Designing a minibinder for an Arabidopsis HSF-type DNA-binding domain-containing protein

Target sequence: MDPSSSIARKALDLLKKTYEVVDHPSTNSIISWGHDNKSFIIWDLEGFEKFLLPNILSPGNLGVYASYLKLYGFLKVESEQKWEFADDDFVRGHPELLEKITDRYKIYCQAFCAREGLII

Starting minibinder: MKAELIRRAREVLRRFFDRYLASGSRGDSGSAGRRLILAIYILYAVMPIVFDDDDPDDLEDFREVLDELYEALERRRR

All structures and binding effects described here are computational predictions, and none comes from experiment.

1. The substitution L5A, in the binder's first helix, is predicted to be neutral. Neither the starting design nor this variant settles into a reliable position on the target, so the effect of shortening the leucine cannot be traced to contacts. The starting design remains the running best.

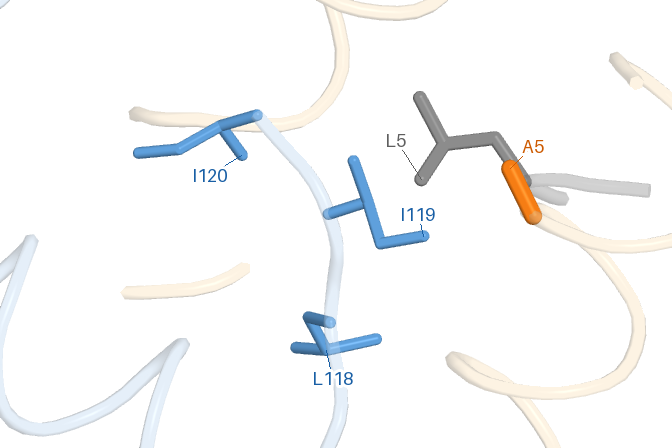
L5A near target L118, I119 and I120, with the old side chain in gray, the new one in orange and target residues in blue. The close-ups each come from a single predicted structure, whose polar contacts are dashed; the description keeps to bonds found in a majority of the models.

2. With A9L and F16R, both in helix 1, computed binding goes down. One substitution adds hydrophobic bulk and the other trades an aromatic ring for a positive charge, but the binding mode is still too uncertain to explain the decline. Both are dropped.

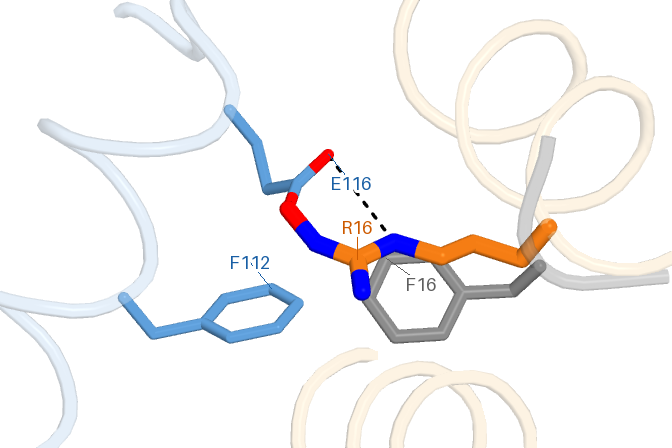
F16R beside target F112 and E116.

3. Combining A9I in helix 1 with I42Y in helix 2 gives a variant that underperforms in silico. Both side chains grow, but again there is no dependable model of the interface in which to judge their fit. The starting design is retained.

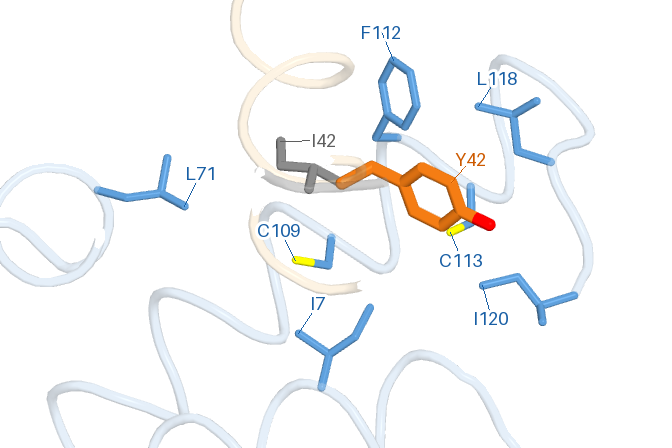
I42Y among target residues including L71, C109, F112 and C113.

4. L38D, in helix 2, is predicted to stabilize the complex. The binder now has a defined placement, with its D38 resting against target L71 and hydrogen-bonding to target Y108. A carboxylate can accept a hydrogen bond from a tyrosine hydroxyl, which leucine cannot, and this may help fix the helix in place. The variant becomes the running best.

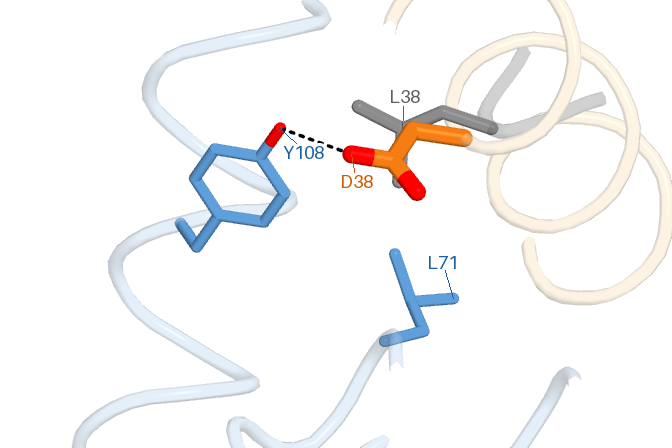
L38D with target L71 and Y108.

5. A45D, farther along helix 2, leaves computed binding essentially unchanged. The alanine only grazes target Y105, whereas the aspartate hydrogen-bonds to target Y68 and Y105. The cost of stripping water from a charged group may offset these new bonds. The substitution is not adopted here.

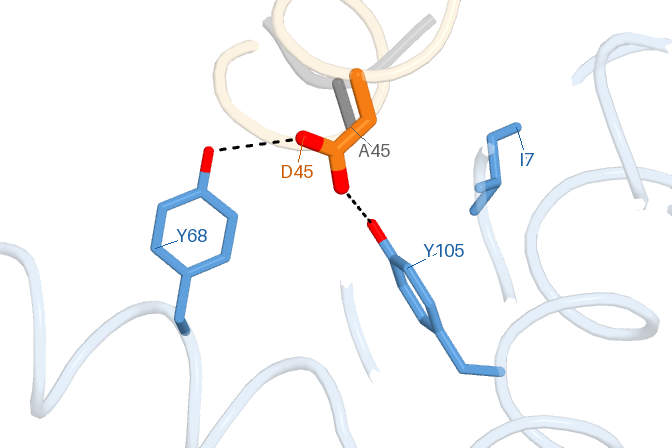
A45D with target I7, Y68 and Y105.

6. I42V is predicted to be neutral. Valine is one carbon smaller than isoleucine but fills the same largely hydrophobic patch of target L71, Y108, C109 and F112, so either β-branched residue appears adequate. Elsewhere, binder V50 loses contact with target I120. The running best is unchanged.

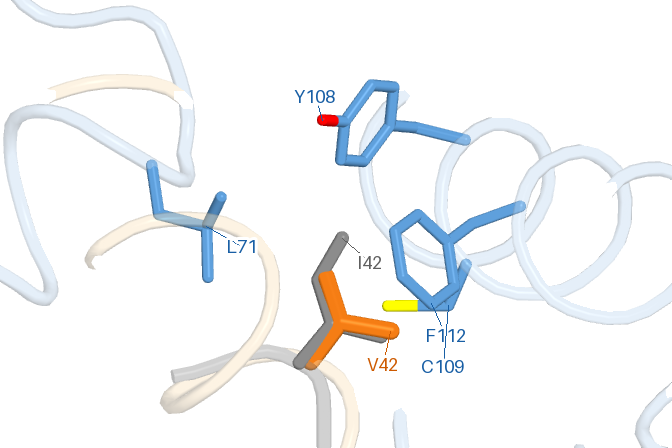
I42V with target L71, Y108, C109 and F112.

7. A variant joining Y41L to I42V and A45D is expected to be a stronger binder. Binder L41 keeps the tyrosine's contacts with target S67 and Y68 and adds L71, which binder V42 gives up. Binder D45 bonds to target Y68 and Y105 and now also forms a salt bridge with target K10. Since I42V and A45D were each neutral alone, the gain may come from Y41L or from the way the three fit together. All three are carried forward.

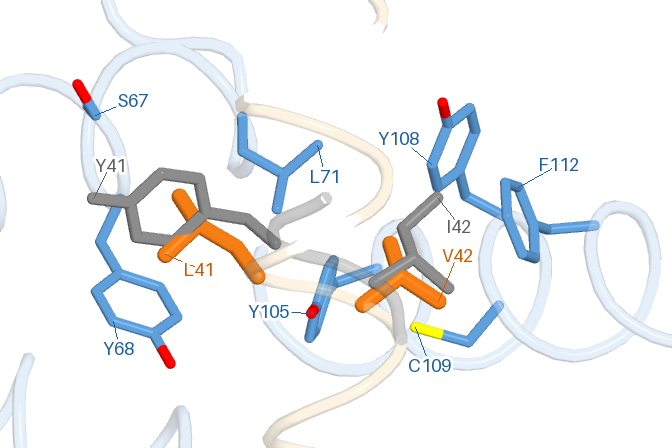
I42V and Y41L with target residues including S67, Y68, L71 and F112.

8. Computed binding goes up with Y44H and I49A, both in helix 2. The histidine, like the tyrosine before it, only brushes target K10 and Y68. Where the isoleucine touched target P3, S6 and I7, the alanine meets only P3, and binder V50 now reaches P3 too. Smaller side chains may let this end of the helix sit more comfortably, though the two effects cannot be separated. This is the new running best.

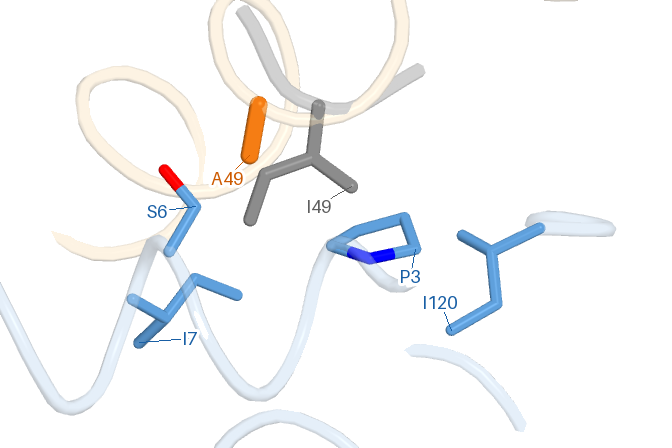
I49A with target P3, S6, I7 and I120.

9. The combination of F17L, P48E and E64R outperforms the running best in silico. Binder positions 17 and 64, in helices 1 and 3, have no lasting contact with the target before or after. Position 48 also had none, but its glutamate now lies along target K10 and forms a salt bridge with it. Binder A49 gains target I7, while binder D45 packs less against K10 but keeps its salt bridge. The added charge pair and the removal of a helix-straining proline are plausible causes, although neither is isolated. All three substitutions are kept.

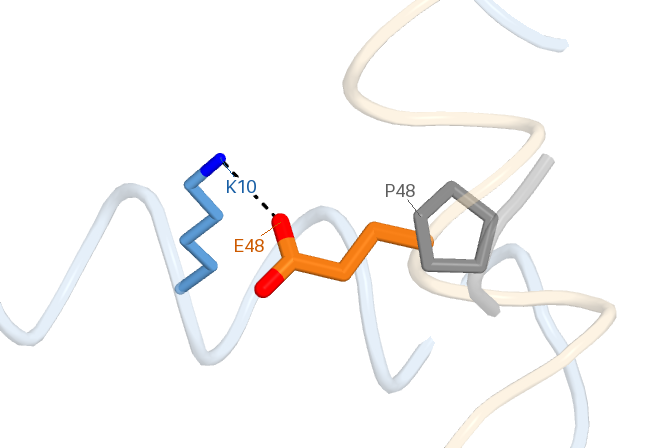
P48E beside target K10.

10. Together, V12I in helix 1 and D58A in helix 3 are predicted to be deleterious. The isoleucine touches the same target residues as the valine, F112, E116 and L118, and binder position 58 makes no stable contact in either form. A few contacts even appear elsewhere, so the interface does not account for the loss. Neither is retained.

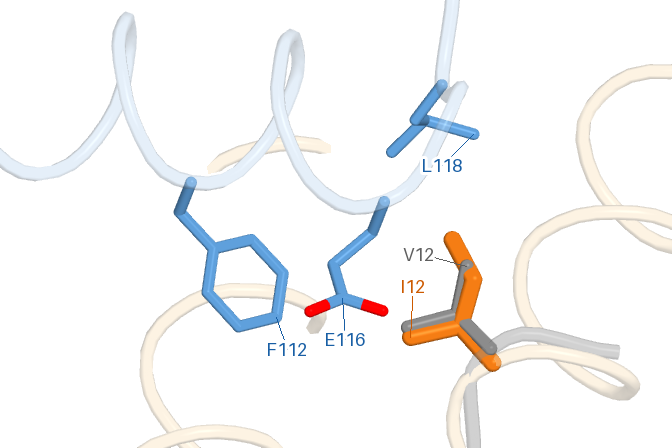
V12I with target F112, E116 and L118.

11. R19Y, R34V and V42A yield what is expected to be a weaker binder. The two arginines had only fleeting contacts, with target E116 and K70 respectively, and their replacements have none. Binder A42 keeps target F112 but loses L71, Y108 and C109, suggesting that a methyl group underfills this patch. Despite some new contacts elsewhere, binder V12 also loses F112, and binder R15 its hydrogen bond to the E116 backbone. The variant is discarded.

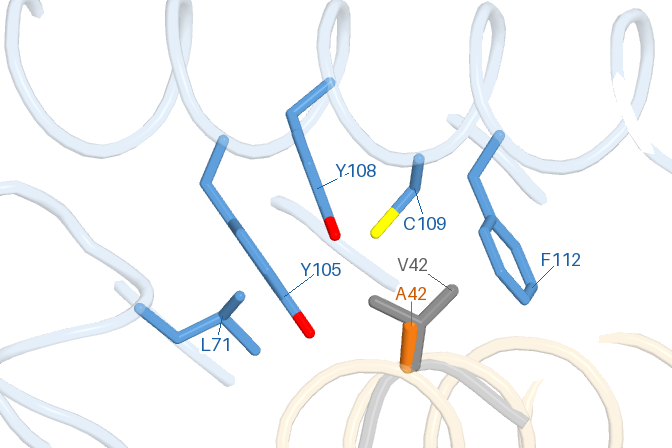
V42A with target L71, Y105, Y108, C109 and F112.

12. Computed binding holds roughly steady with F16K, L59W and A72S. Binder F16 lay against target F112 and E116, and the lysine exchanges that packing for a salt bridge with E116, perhaps an even trade. Binder R15 again loses its bond to the E116 backbone, and the two helix 3 positions stay clear of the target. The running best stands.

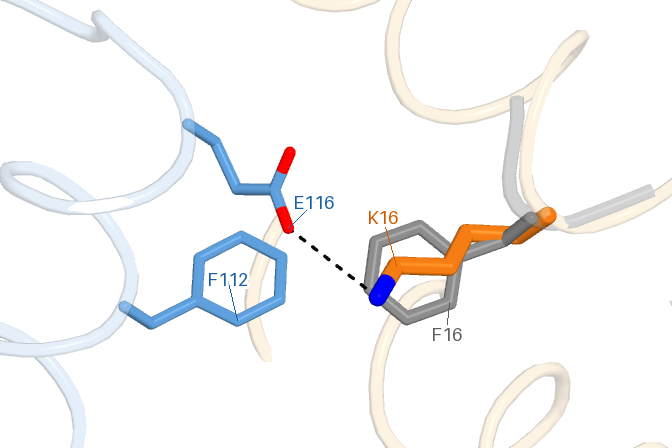
F16K with target F112 and E116.

13. V42L, E48P and E74A are predicted to destabilize the complex greatly. Binder L42 keeps all the valine's partners and adds target Y105, while A74 gives up only a glancing contact with target S67. Restoring proline at position 48 removes the salt bridge to target K10 and may distort helix 2. That reading agrees with variant 9, but a poor fit of the leucine could also contribute. None is kept.

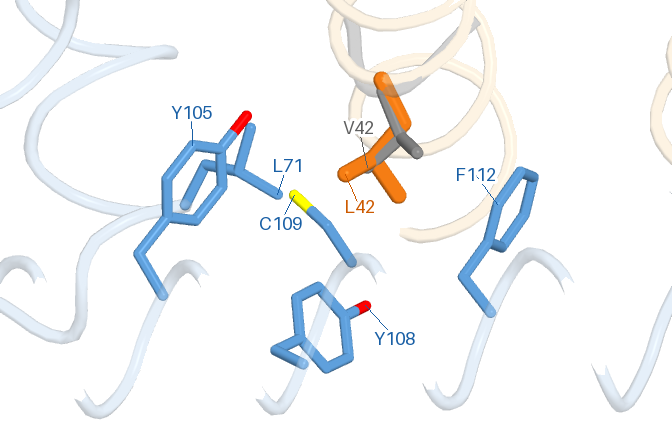
V42L with target L71, Y105, Y108, C109 and F112.

14. With F16L, D45S and V50E, computed binding goes down sharply. Binder L16 loses the phenylalanine's contacts with target F112 and E116. Binder S45 still hydrogen-bonds to target Y105 and touches I7, but loses the bond to Y68 and the salt bridge to K10. Binder E50 puts a charge against the nonpolar target residues P3 and I120, formerly met by valine. Any of these could be costly, and all are rejected.

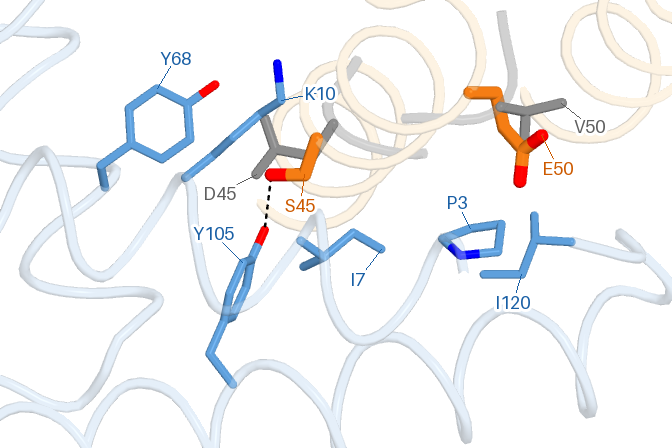
D45S and V50E with target P3, I7, K10, Y68, Y105 and I120.

15. The set R15K, R19H and L43M is predicted to be neutral. Binder K15 preserves the arginine's salt bridge with target E116 but not its hydrogen bond to that residue's backbone, which binder R8 now supplies instead. H19 loses a marginal contact with E116, and M43, like the leucine, only skims target F112 and L118. Either positive residue seems to serve at position 15. The running best is unchanged.

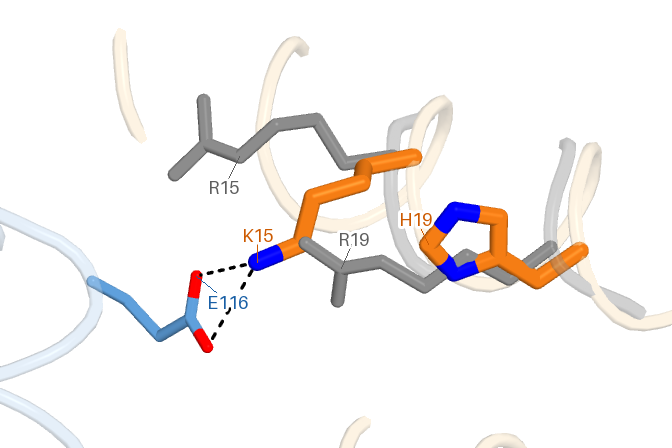
R15K and R19H near target E116.

16. Y70V, in helix 3, underperforms in silico. The binder's tyrosine lies against target V64 and S67 and hydrogen-bonds to S67 and the G63 backbone. Valine, shorter and without a hydroxyl, retains only V64. New contacts elsewhere, including a hydrogen bond from binder E74 to S67, apparently fail to compensate. Because this substitution is made alone, it is direct support for the tyrosine, which stays.

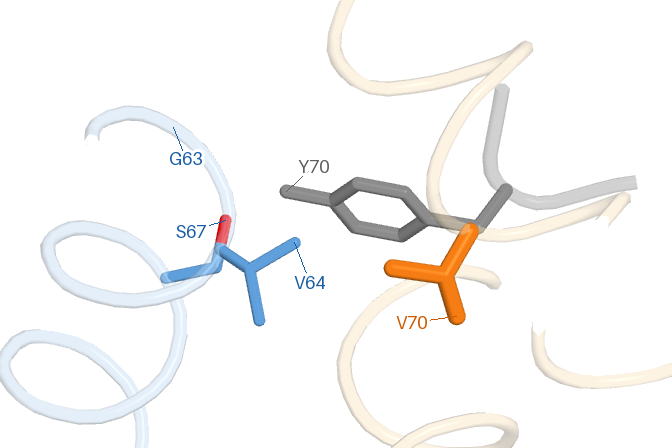
Y70V with target G63, V64 and S67.

17. A variant carrying V42Q, D45W and V46L is expected to be a much weaker binder. Binder Q42 hydrogen-bonds to target Y105 but keeps only F112 from the valine's patch. Binder W45 spreads over target I7, K10, L57 and Y68, sacrificing the aspartate's salt bridge and hydrogen bonds. Binder L46 adds target I7 and I120 to its contact with C113. The extra bulk probably cannot replace the matched polar and nonpolar interactions, and the variant is set aside.

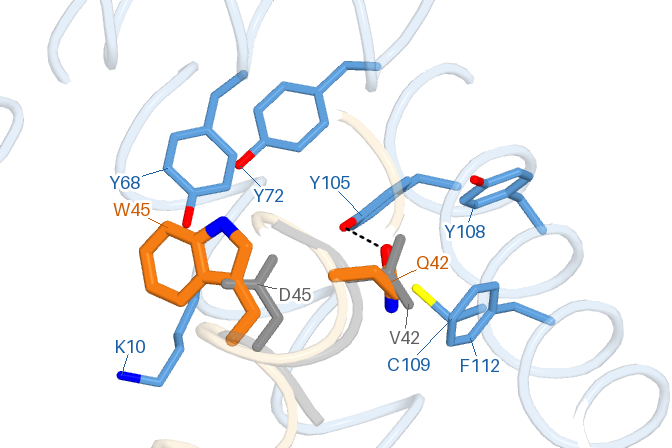
D45W and V42Q with target residues including K10, Y68, Y105 and F112.

18. L5M, A39W and E71L are predicted to be strongly deleterious. Binder M5 keeps target L118 but shifts from I120 to I119, and binder position 71 loses a faint contact with target N61. Binder W39 touches only target F112, as the alanine did. Losses elsewhere, of binder V12 with F112, V42 with target C109 and Y70 with the target G63 backbone, suggest that the large indole may nudge the helices out of position, though its role is not isolated. These substitutions are dropped.

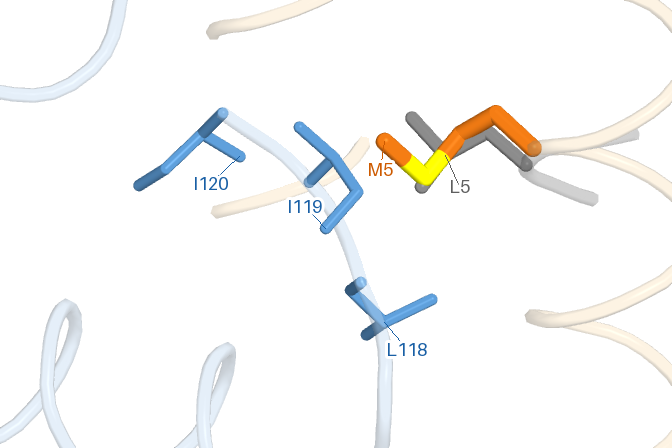
L5M with target L118, I119 and I120.

The best design overall is variant 9, which carries F17L, L38D, Y41L, I42V, Y44H, A45D, P48E, I49A and E64R. It is expected to be a far stronger binder than the starting design, and its interface is modelled with confidence.

Final minibinder: MKAELIRRAREVLRRFLDRYLASGSRGDSGSAGRRLIDAILVLHDVMEAVFDDDDPDDLEDFRRVLDELYEALERRRR

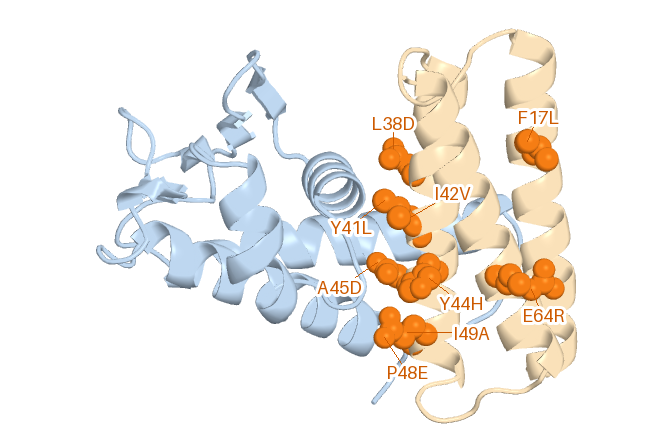
The final complex, with the target in pale blue, the binder in pale orange and side chains that differ from the start as orange spheres.

For this target, the predictions favor a binder whose second helix presents compact nonpolar side chains alongside well-placed acids. Valine or isoleucine at binder position 42 suits the patch of target L71, Y108, C109 and F112, with leucine at 41 against target S67, Y68 and L71. Small nonpolar residues at binder positions 39, 46, 49 and 50 cover target F112, C113, P3, I7 and I120. Aspartate is favored at 38, beside target L71 and Y108, while aspartate at 45 and glutamate at 48 pair with target K10, the former also bonding to Y68 and Y105.

The flanking helices extend this surface. Binder L5 and V12 supply nonpolar contact around target L118, a positive residue at 15 pairs with target E116, and position 16 tolerates phenylalanine or lysine. Tyrosine at binder position 70 provides both packing and hydrogen bonds along target G63, V64 and S67.

The predictions argue against shortening that tyrosine to valine. Less certainly, since these changes came in combinations, they disfavor proline at 48, loss of the acid at 45, tryptophan at 39, a charge at 50, and alanine, glutamine or larger replacements at 42.